Engineer: The target is a bacterial ACT domain-containing protein: VYDVTLDLTISNDAGVLGRVCSLIGEHKANISDLRFVDRKPDFYRLLVEVELRGISHLHQVMTALDAETAIAQVTRSRDPSLRP

The starting minibinder is: SESEELKQFIRELIGVVVKLLASLPSVDVEDAKFIVKNTRNLLRIIERLAEEMRGVDDEELERLMRFVRGLRRRAERWKRRVERLAREAAANN

Structure prediction before any mutation:
Amino acid sequence: VYDVTLDLTISNDAGVLGRVCSLIGEHKANISDLRFVDRKPDFYRLLVEVELRGISHLHQVMTALDAETAIAQVTRSRDPSLRP
Amino acid sequence: SESEELKQFIRELIGVVVKLLASLPSVDVEDAKFIVKNTRNLLRIIERLAEEMRGVDDEELERLMRFVRGLRRRAERWKRRVERLAREAAANN
Repeated sequence: VYDVTLDLTISNDAGVLGRVCSLIGEHKANISDLRFVDRKPDFYRLLVEVELRGISHLHQVMTALDAETAIAQVTRSRDPSLRP
Repeated sequence: SESEELKQFIRELIGVVVKLLASLPSVDVEDAKFIVKNTRNLLRIIERLAEEMRGVDDEELERLMRFVRGLRRRAERWKRRVERLAREAAANN
């Protein structure tokens, strides 16, 4: 099990958070935590901690998230202590 | 408002949990273990978001959290069922 924190910027529209969580589950990654960082009125920033099988699985998940129009940015965070 | 935004997030996460629980009867034991773990993690996140709204008198939130408590009971029953099925499979090999 490989534990990764994803840093997501998502649009502030109904249904977008649910879609994020569904996509992660559809790709067989386990959401272990989700922390909400509210930095802008038009966009929310989220830290989503996921458990996955390894680096190729991570890329599969990030590719799926990156393909979504409502998800403005997906990056990997290697420092879980950086988030409030 | 921030309260309405948190409530919307809770509704969306509830929808995901409902779908995950509904899928459990049609999957094998290994997939069921994964789904139960993910479901329980999402329930914990929902409960944390609701805690951020403590002190807010909101009838809809109260209804949502009653529903969530029911979902939690279903998830815990599935956890026990999946654990039993996994033990039985190991004992029969």

Analyst: Every structure and outcome here is computed, not measured.

Engineer: The first round is E12N+K37A. Binder E12 hydrogen-bonds to the backbone of target G15, L17 and G18, while K37 touches target N30 and forms a salt bridge with E51. What happens?

Analyst: The pair is predicted to weaken binding, and the binder has no reliable placement. Both mutations remove a charge that probably helps anchor it. The starting design remains the parent sequence.

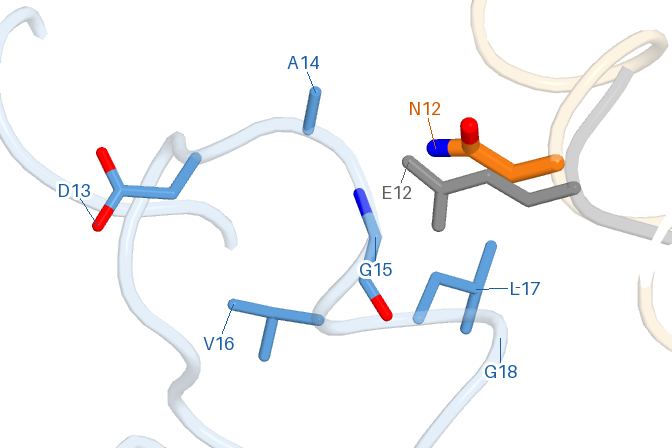
E12N near target G15, L17 and G18, with the old side chain gray, the new one orange and the target blue. Only one of the repeated predictions is pictured each time, with dashes for its possible hydrogen bonds; the discussion ignores those that don't recur across predictions.

Engineer: And E5Q+L49I? Binder E5 lies against target Y44 and hydrogen-bonds to it; L49 has no consistent contact.

Analyst: The modelled interaction gets much stronger, so this becomes the parent sequence. Q5 hydrogen-bonds to target R39, which binder E2 and F9 now also reach, and I49 meets target F36. Better coverage of this patch may explain the gain, though neither mutation can take sole credit.

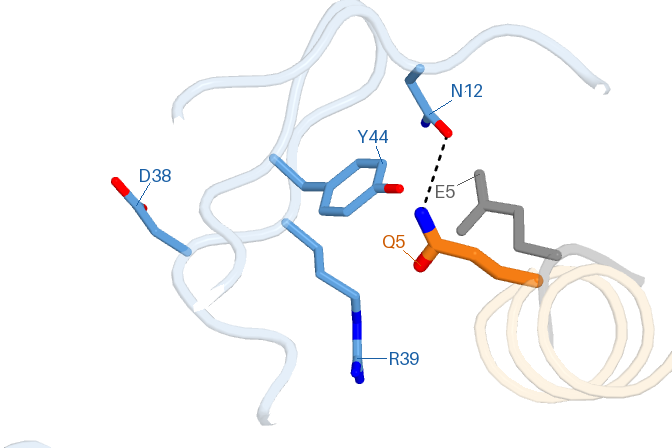
E5Q beside target R39 and Y44.

Engineer: What about E2I+L6W? Binder E2 has that new salt bridge with target R39, which L6 only grazes.

Analyst: That scores far below the parent sequence. W6 reaches target F36 and R39, but I2 loses contact, binder Q5 and F9 no longer rest on R39, and L13 leaves target L34. The large ring may displace its neighbours, on top of the lost charge pair.

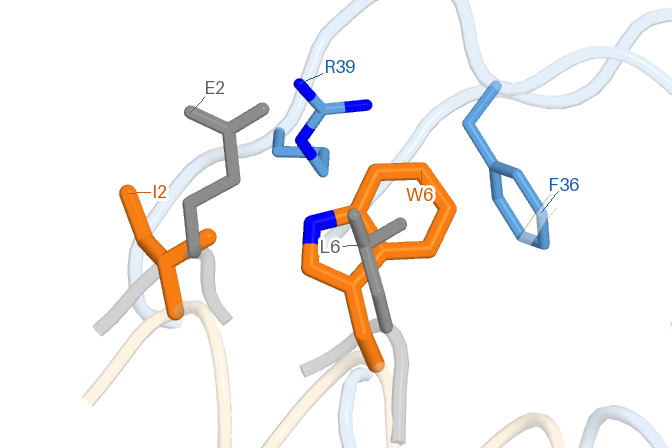
L6W and E2I with target F36 and R39.

Engineer: Next is F34Y+I45L. Binder F34 covers target G25, K28, A29 and N30, and I45 sits on target D33 and L34.

Analyst: Conservative as they look, they are predicted to be very damaging, leaving the complex uncertain. An added hydroxyl or a shifted branch could spoil a close fit.

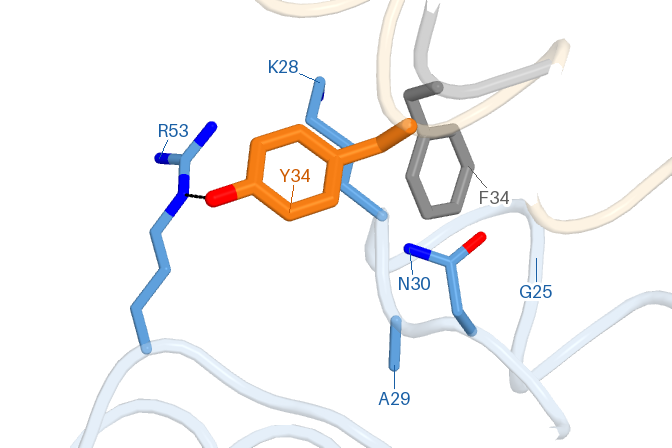
F34Y near target G25, K28, A29 and N30.

Engineer: Suppose F34Y, on that same patch, comes as Q5D+F34Y, replacing the binder glutamine bonded to target R39.

Analyst: This is predicted to be harmful, though less severely. D5 hydrogen-bonds to target Y44 instead, Y34 keeps only K28, and binder I49 leaves target F36. Tyrosine seems to fit less well than phenylalanine, although it never appears alone.

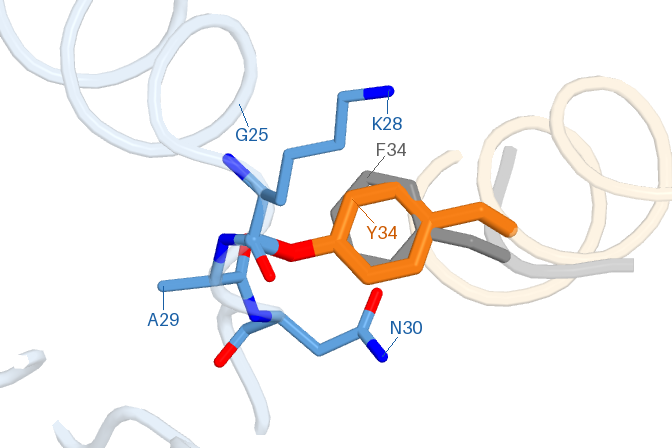
F34Y with target G25, K28, A29 and N30.

Engineer: How does L13I+R48Q fare? Binder L13 touches target L17 and L34; R48 pairs with target D33 and hydrogen-bonds to the L34 backbone.

Analyst: Predicted binding weakens sharply. I13 retains only L17, and Q48 just brushes D33. Binder E52 gains a salt bridge with target R39 as Q5 and F9 let go of it. That apparently cannot replace the lost charge pair and hydrophobic contact.

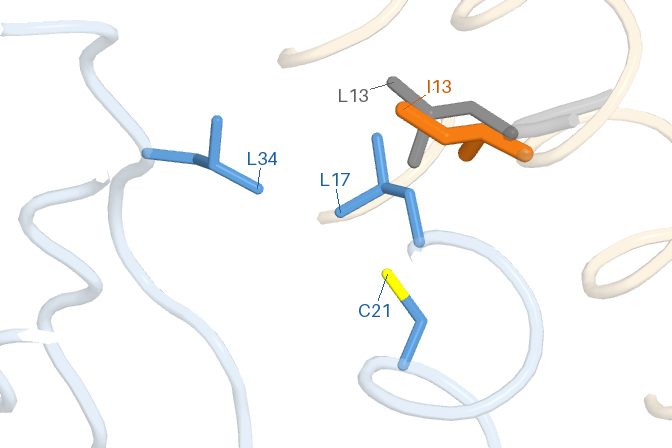
L13I among target L17, C21 and L34.

Engineer: Take Q5E+E12A, changing the binder's hydrogen bonds to target R39 and to the G15, L17 and G18 backbone.

Analyst: It falls far below the parent sequence, with no trustworthy arrangement. Alanine cannot accept hydrogen bonds from the backbone amides at the start of that target helix, a natural site for a carboxylate. Undoing E5Q may also cost something.

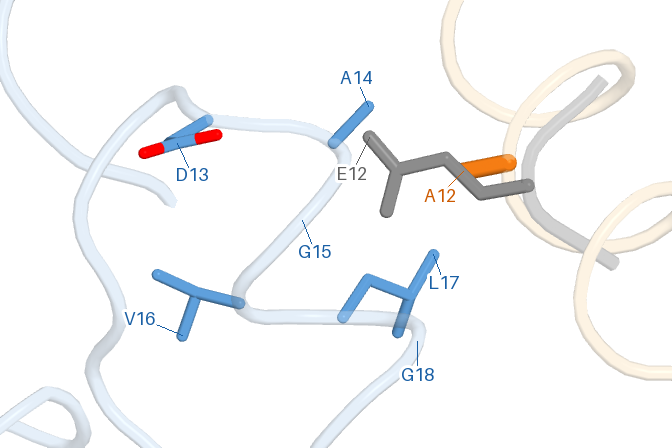
E12A beside target G15, L17 and G18.

Engineer: And F9N+E12R? Binder F9 nestles among target L17, F36, R39 and Y44, while E12 holds the helix start.

Analyst: The pair is predicted to be very harmful, and the binder's position is unresolved. Arginine brings positive charge to a helix end that is already partly positive. That is a plausible cause, and it leaves the effect of N9 unknown.

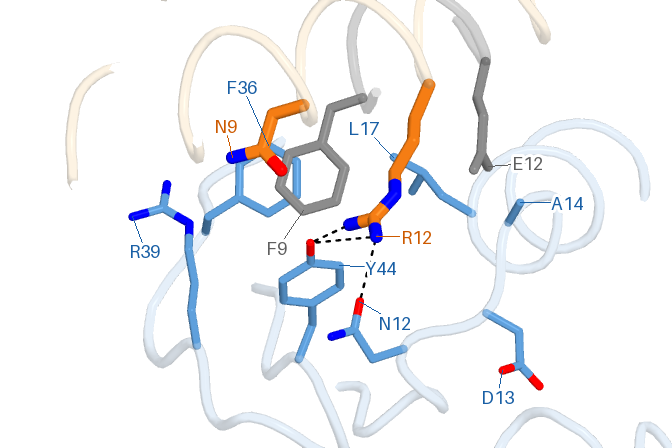
E12R and F9N near target A14, L17, F36, R39 and Y44.

Engineer: What of L13N+N41L? Binder L13 contacts target L17 and L34; N41 lies along target I31 and S32, hydrogen-bonding to the I31 backbone.

Analyst: The modelled interaction gets far weaker, and no dependable complex emerges. Both swaps look mismatched: a polar group faces leucines, and a hydrocarbon faces a strand edge that offers hydrogen bonds.

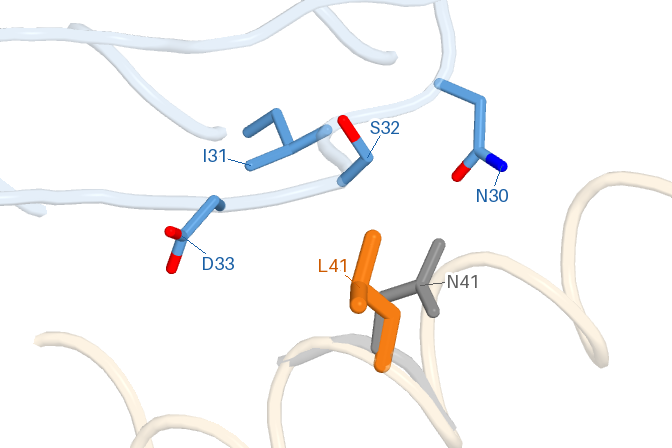
N41L, overlaid on the earlier design's pose, beside target I31 and S32.

Engineer: Then F9Y+V16A. Binder F9 occupies the patch around target L17 and F36, and V16 rests against target G18 and C21.

Analyst: These are predicted to be highly damaging, with the docking left in doubt. Alanine may leave a gap against the target helix, or tyrosine's hydroxyl may crowd its surroundings.

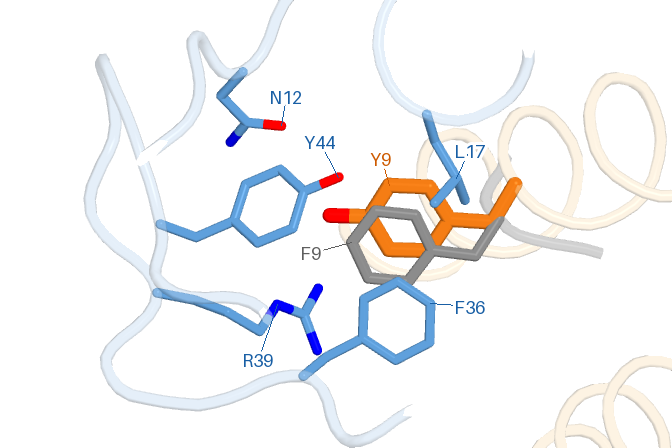
F9Y among target L17, F36, R39 and Y44.

Engineer: How about E2K+L6Q? Again, binder E2 pairs with target R39 and L6 skims it.

Analyst: It scores well below the parent sequence. Neither new residue holds a contact, and binder F9 loses R39 too. Lysine presumably turns attraction to the arginine into repulsion.

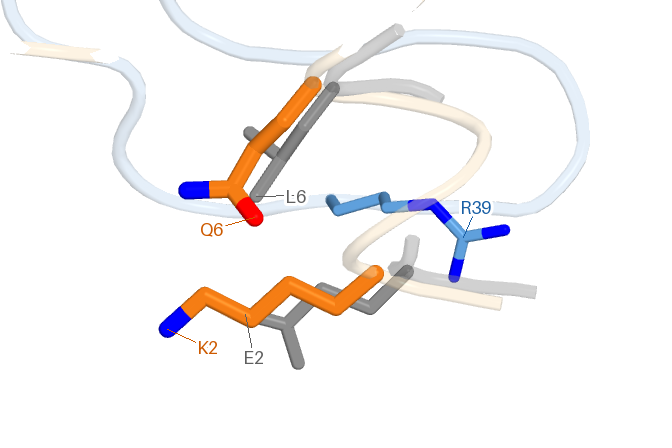
E2K and L6Q near target R39.

Engineer: Consider E12K+N38Y. Binder E12 caps the target helix, and N38 hydrogen-bonds to target N30 and the I31 backbone.

Analyst: Binding is predicted to weaken greatly, and the placement is unreliable. Lysine is a poor partner for backbone amides, and tyrosine is probably too bulky to reproduce asparagine's close bond to the strand.

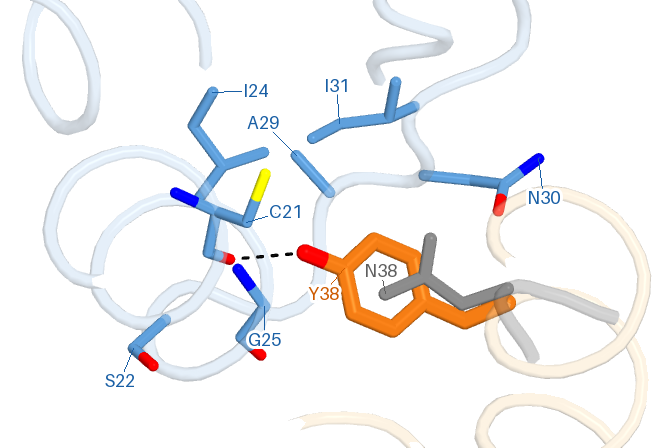
N38Y near target C21, G25, N30 and I31.

Engineer: What does E2Y+E12I do to the binder glutamates at target R39 and the helix start?

Analyst: It is predicted to be very harmful, with no settled binding mode. Tyrosine cannot form the salt bridge, and isoleucine would leave the backbone amides unsatisfied.

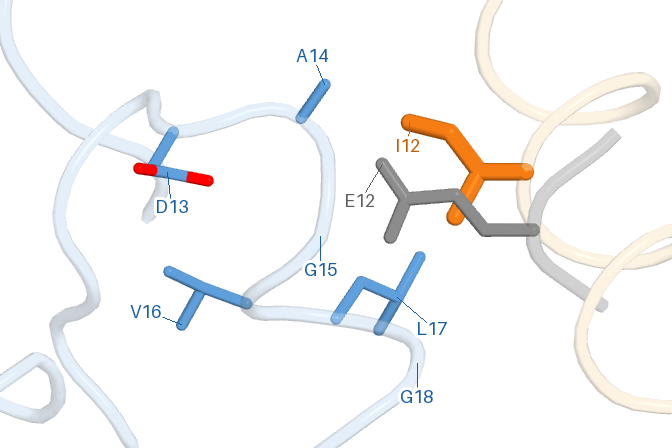
E12I beside target G15, L17 and G18.

Engineer: Now F9L+K37R. Binder F9 touches target L17, F36, R39 and Y44; K37 touches target N30 and pairs with E51.

Analyst: The modelled interaction gets considerably weaker. L9 keeps its partners except R39, R37 keeps the salt bridge but loses N30, and binder L13 slips off target L34. These small losses may add up, but they don't fully explain so large a drop.

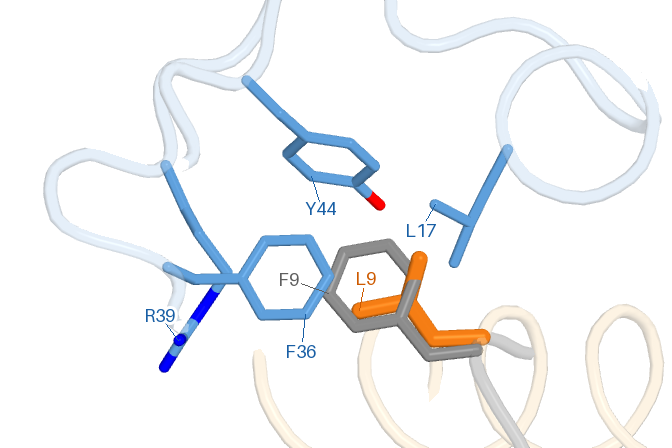
F9L with target L17, F36, R39 and Y44.

Engineer: And I35R+A89E? Neither binder residue has a lasting contact with the target.

Analyst: The pair is predicted to be helpful and joins the parent sequence. Neither new side chain engages the target consistently, so the contacts don't explain the gain. An effect on the binder's own helices is possible.

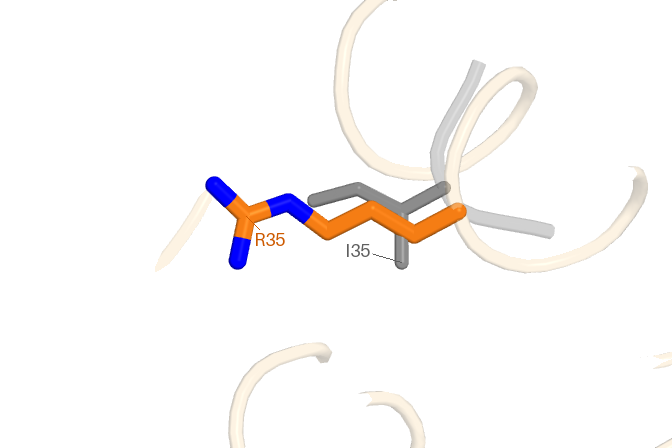
I35R, with no target residue close enough to draw.

Engineer: What about E12F+I45L, with binder E12 at the target's helix start and I45 on target D33 and L34?

Analyst: It lands far below the parent sequence, without a credible docked structure. Phenylalanine cannot replace the carboxylate's hydrogen bonds. I45L has now been in two losing pairs, but its own share is unclear.

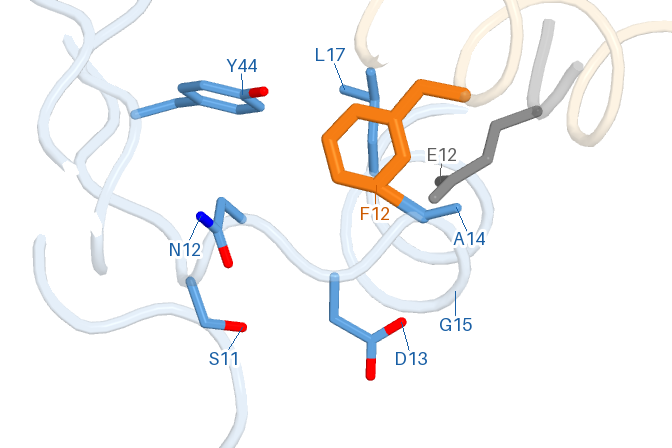
E12F near target A14, G15 and L17.

Engineer: Next, R44N+I49T. Binder R44 hydrogen-bonds to the backbone of target S32, and I49 touches target F36.

Analyst: They are predicted to weaken binding substantially. Both contacts disappear, and binder F9 trades target Y44 for L34. Asparagine is probably too short to reach, and threonine offers less hydrophobic surface.

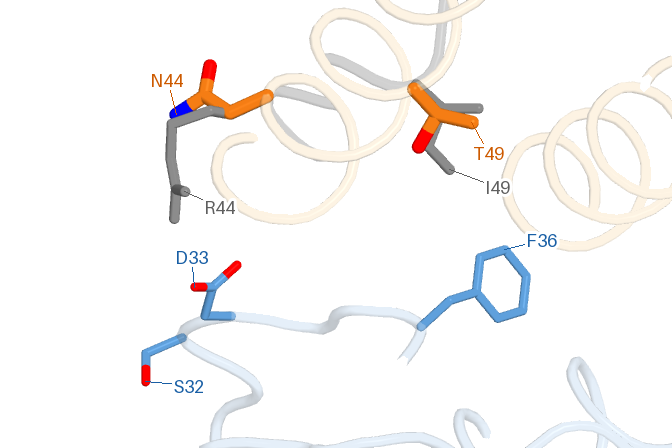
I49T and R44N near target S32, D33 and F36.

Engineer: How does F9N+E12D do? Binder F9 now rests on target L17, F36 and Y44, and E12 still bonds to the G15, L17 and G18 backbone.

Analyst: It is predicted to be advantageous and becomes the parent sequence. D12 preserves those backbone bonds, while N9 keeps the ring's neighbours and adds a hydrogen bond to target R39. Binder Q8 reaches target A14 and R44 pairs with target D33, although E2 loses R39. The shorter carboxylate may seat the binder more snugly, and the contrast suggests arginine was the problem in F9N+E12R.

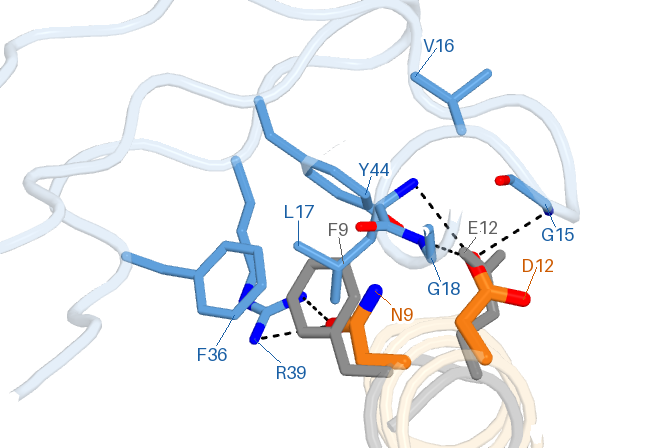
E12D and F9N with target G15, L17, G18, F36, R39 and Y44.

Engineer: And L6H+D31Q? Binder L6 now leans on target R39, and D31 forms a salt bridge with target K28.

Analyst: That is predicted to be very damaging. H6 has no stable contact, and Q31 only grazes target G25. Binder D12 picks up R39, but Q8 loses target A14 and N9 loses target L17 and Y44. Releasing both ends of the interface may let the binder shift.

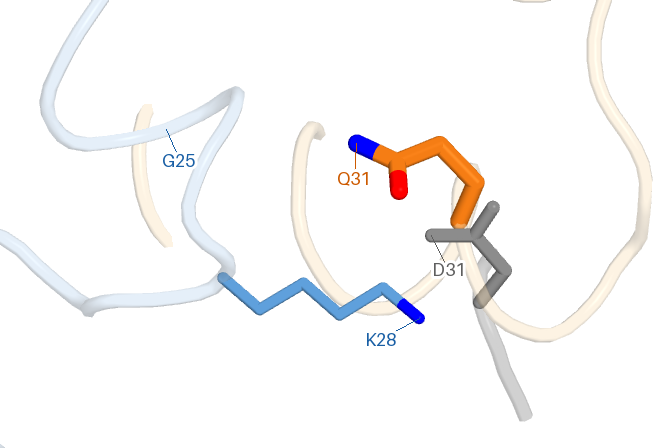
D31Q near target G25 and K28.

Engineer: Which design comes out best overall?

Analyst: The one carrying E5Q+F9N+E12D+I35R+L49I+A89E. It scores far above the start, with a confidently predicted interface: SESEQLKQNIRDLIGVVVKLLASLPSVDVEDAKFRVKNTRNLLRIIERIAEEMRGVDDEELERLMRFVRGLRRRAERWKRRVERLAREEAANN

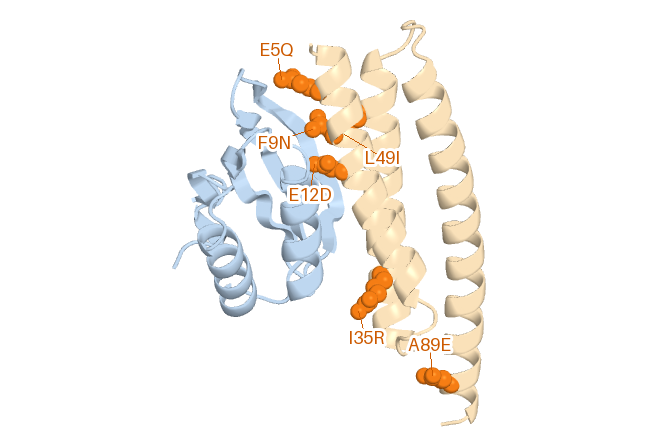
The final complex, with the target pale blue, the binder pale orange and the changed side chains as orange spheres.

Engineer: So what does this target want from a binder?

Analyst: The predictions favor, above all, a carboxylate at binder position 12 facing the backbone of target G15, L17 and G18. Beside it, they favor hydrophobic L13 and V16 against target L17, G18 and C21. Around target F36, R39 and Y44, the best design uses Q5, L6 and N9, so an aromatic at position 9 is not essential, at least alongside D12.

On the binder's second helix, they favor N38 and N41 bonding to the target's I31 backbone, F34 over target K28 to N30, and I45 against target D33 and L34. Complementary charges complete the interface: binder D31 with target K28, K37 with target E51, and R44 and R48 with target D33.

They disfavor neutral or positive residues at binder position 12, removing those charge pairs, and assuming that similar side chains are interchangeable. Because the mutations all come in pairs, each single-position preference remains an inference.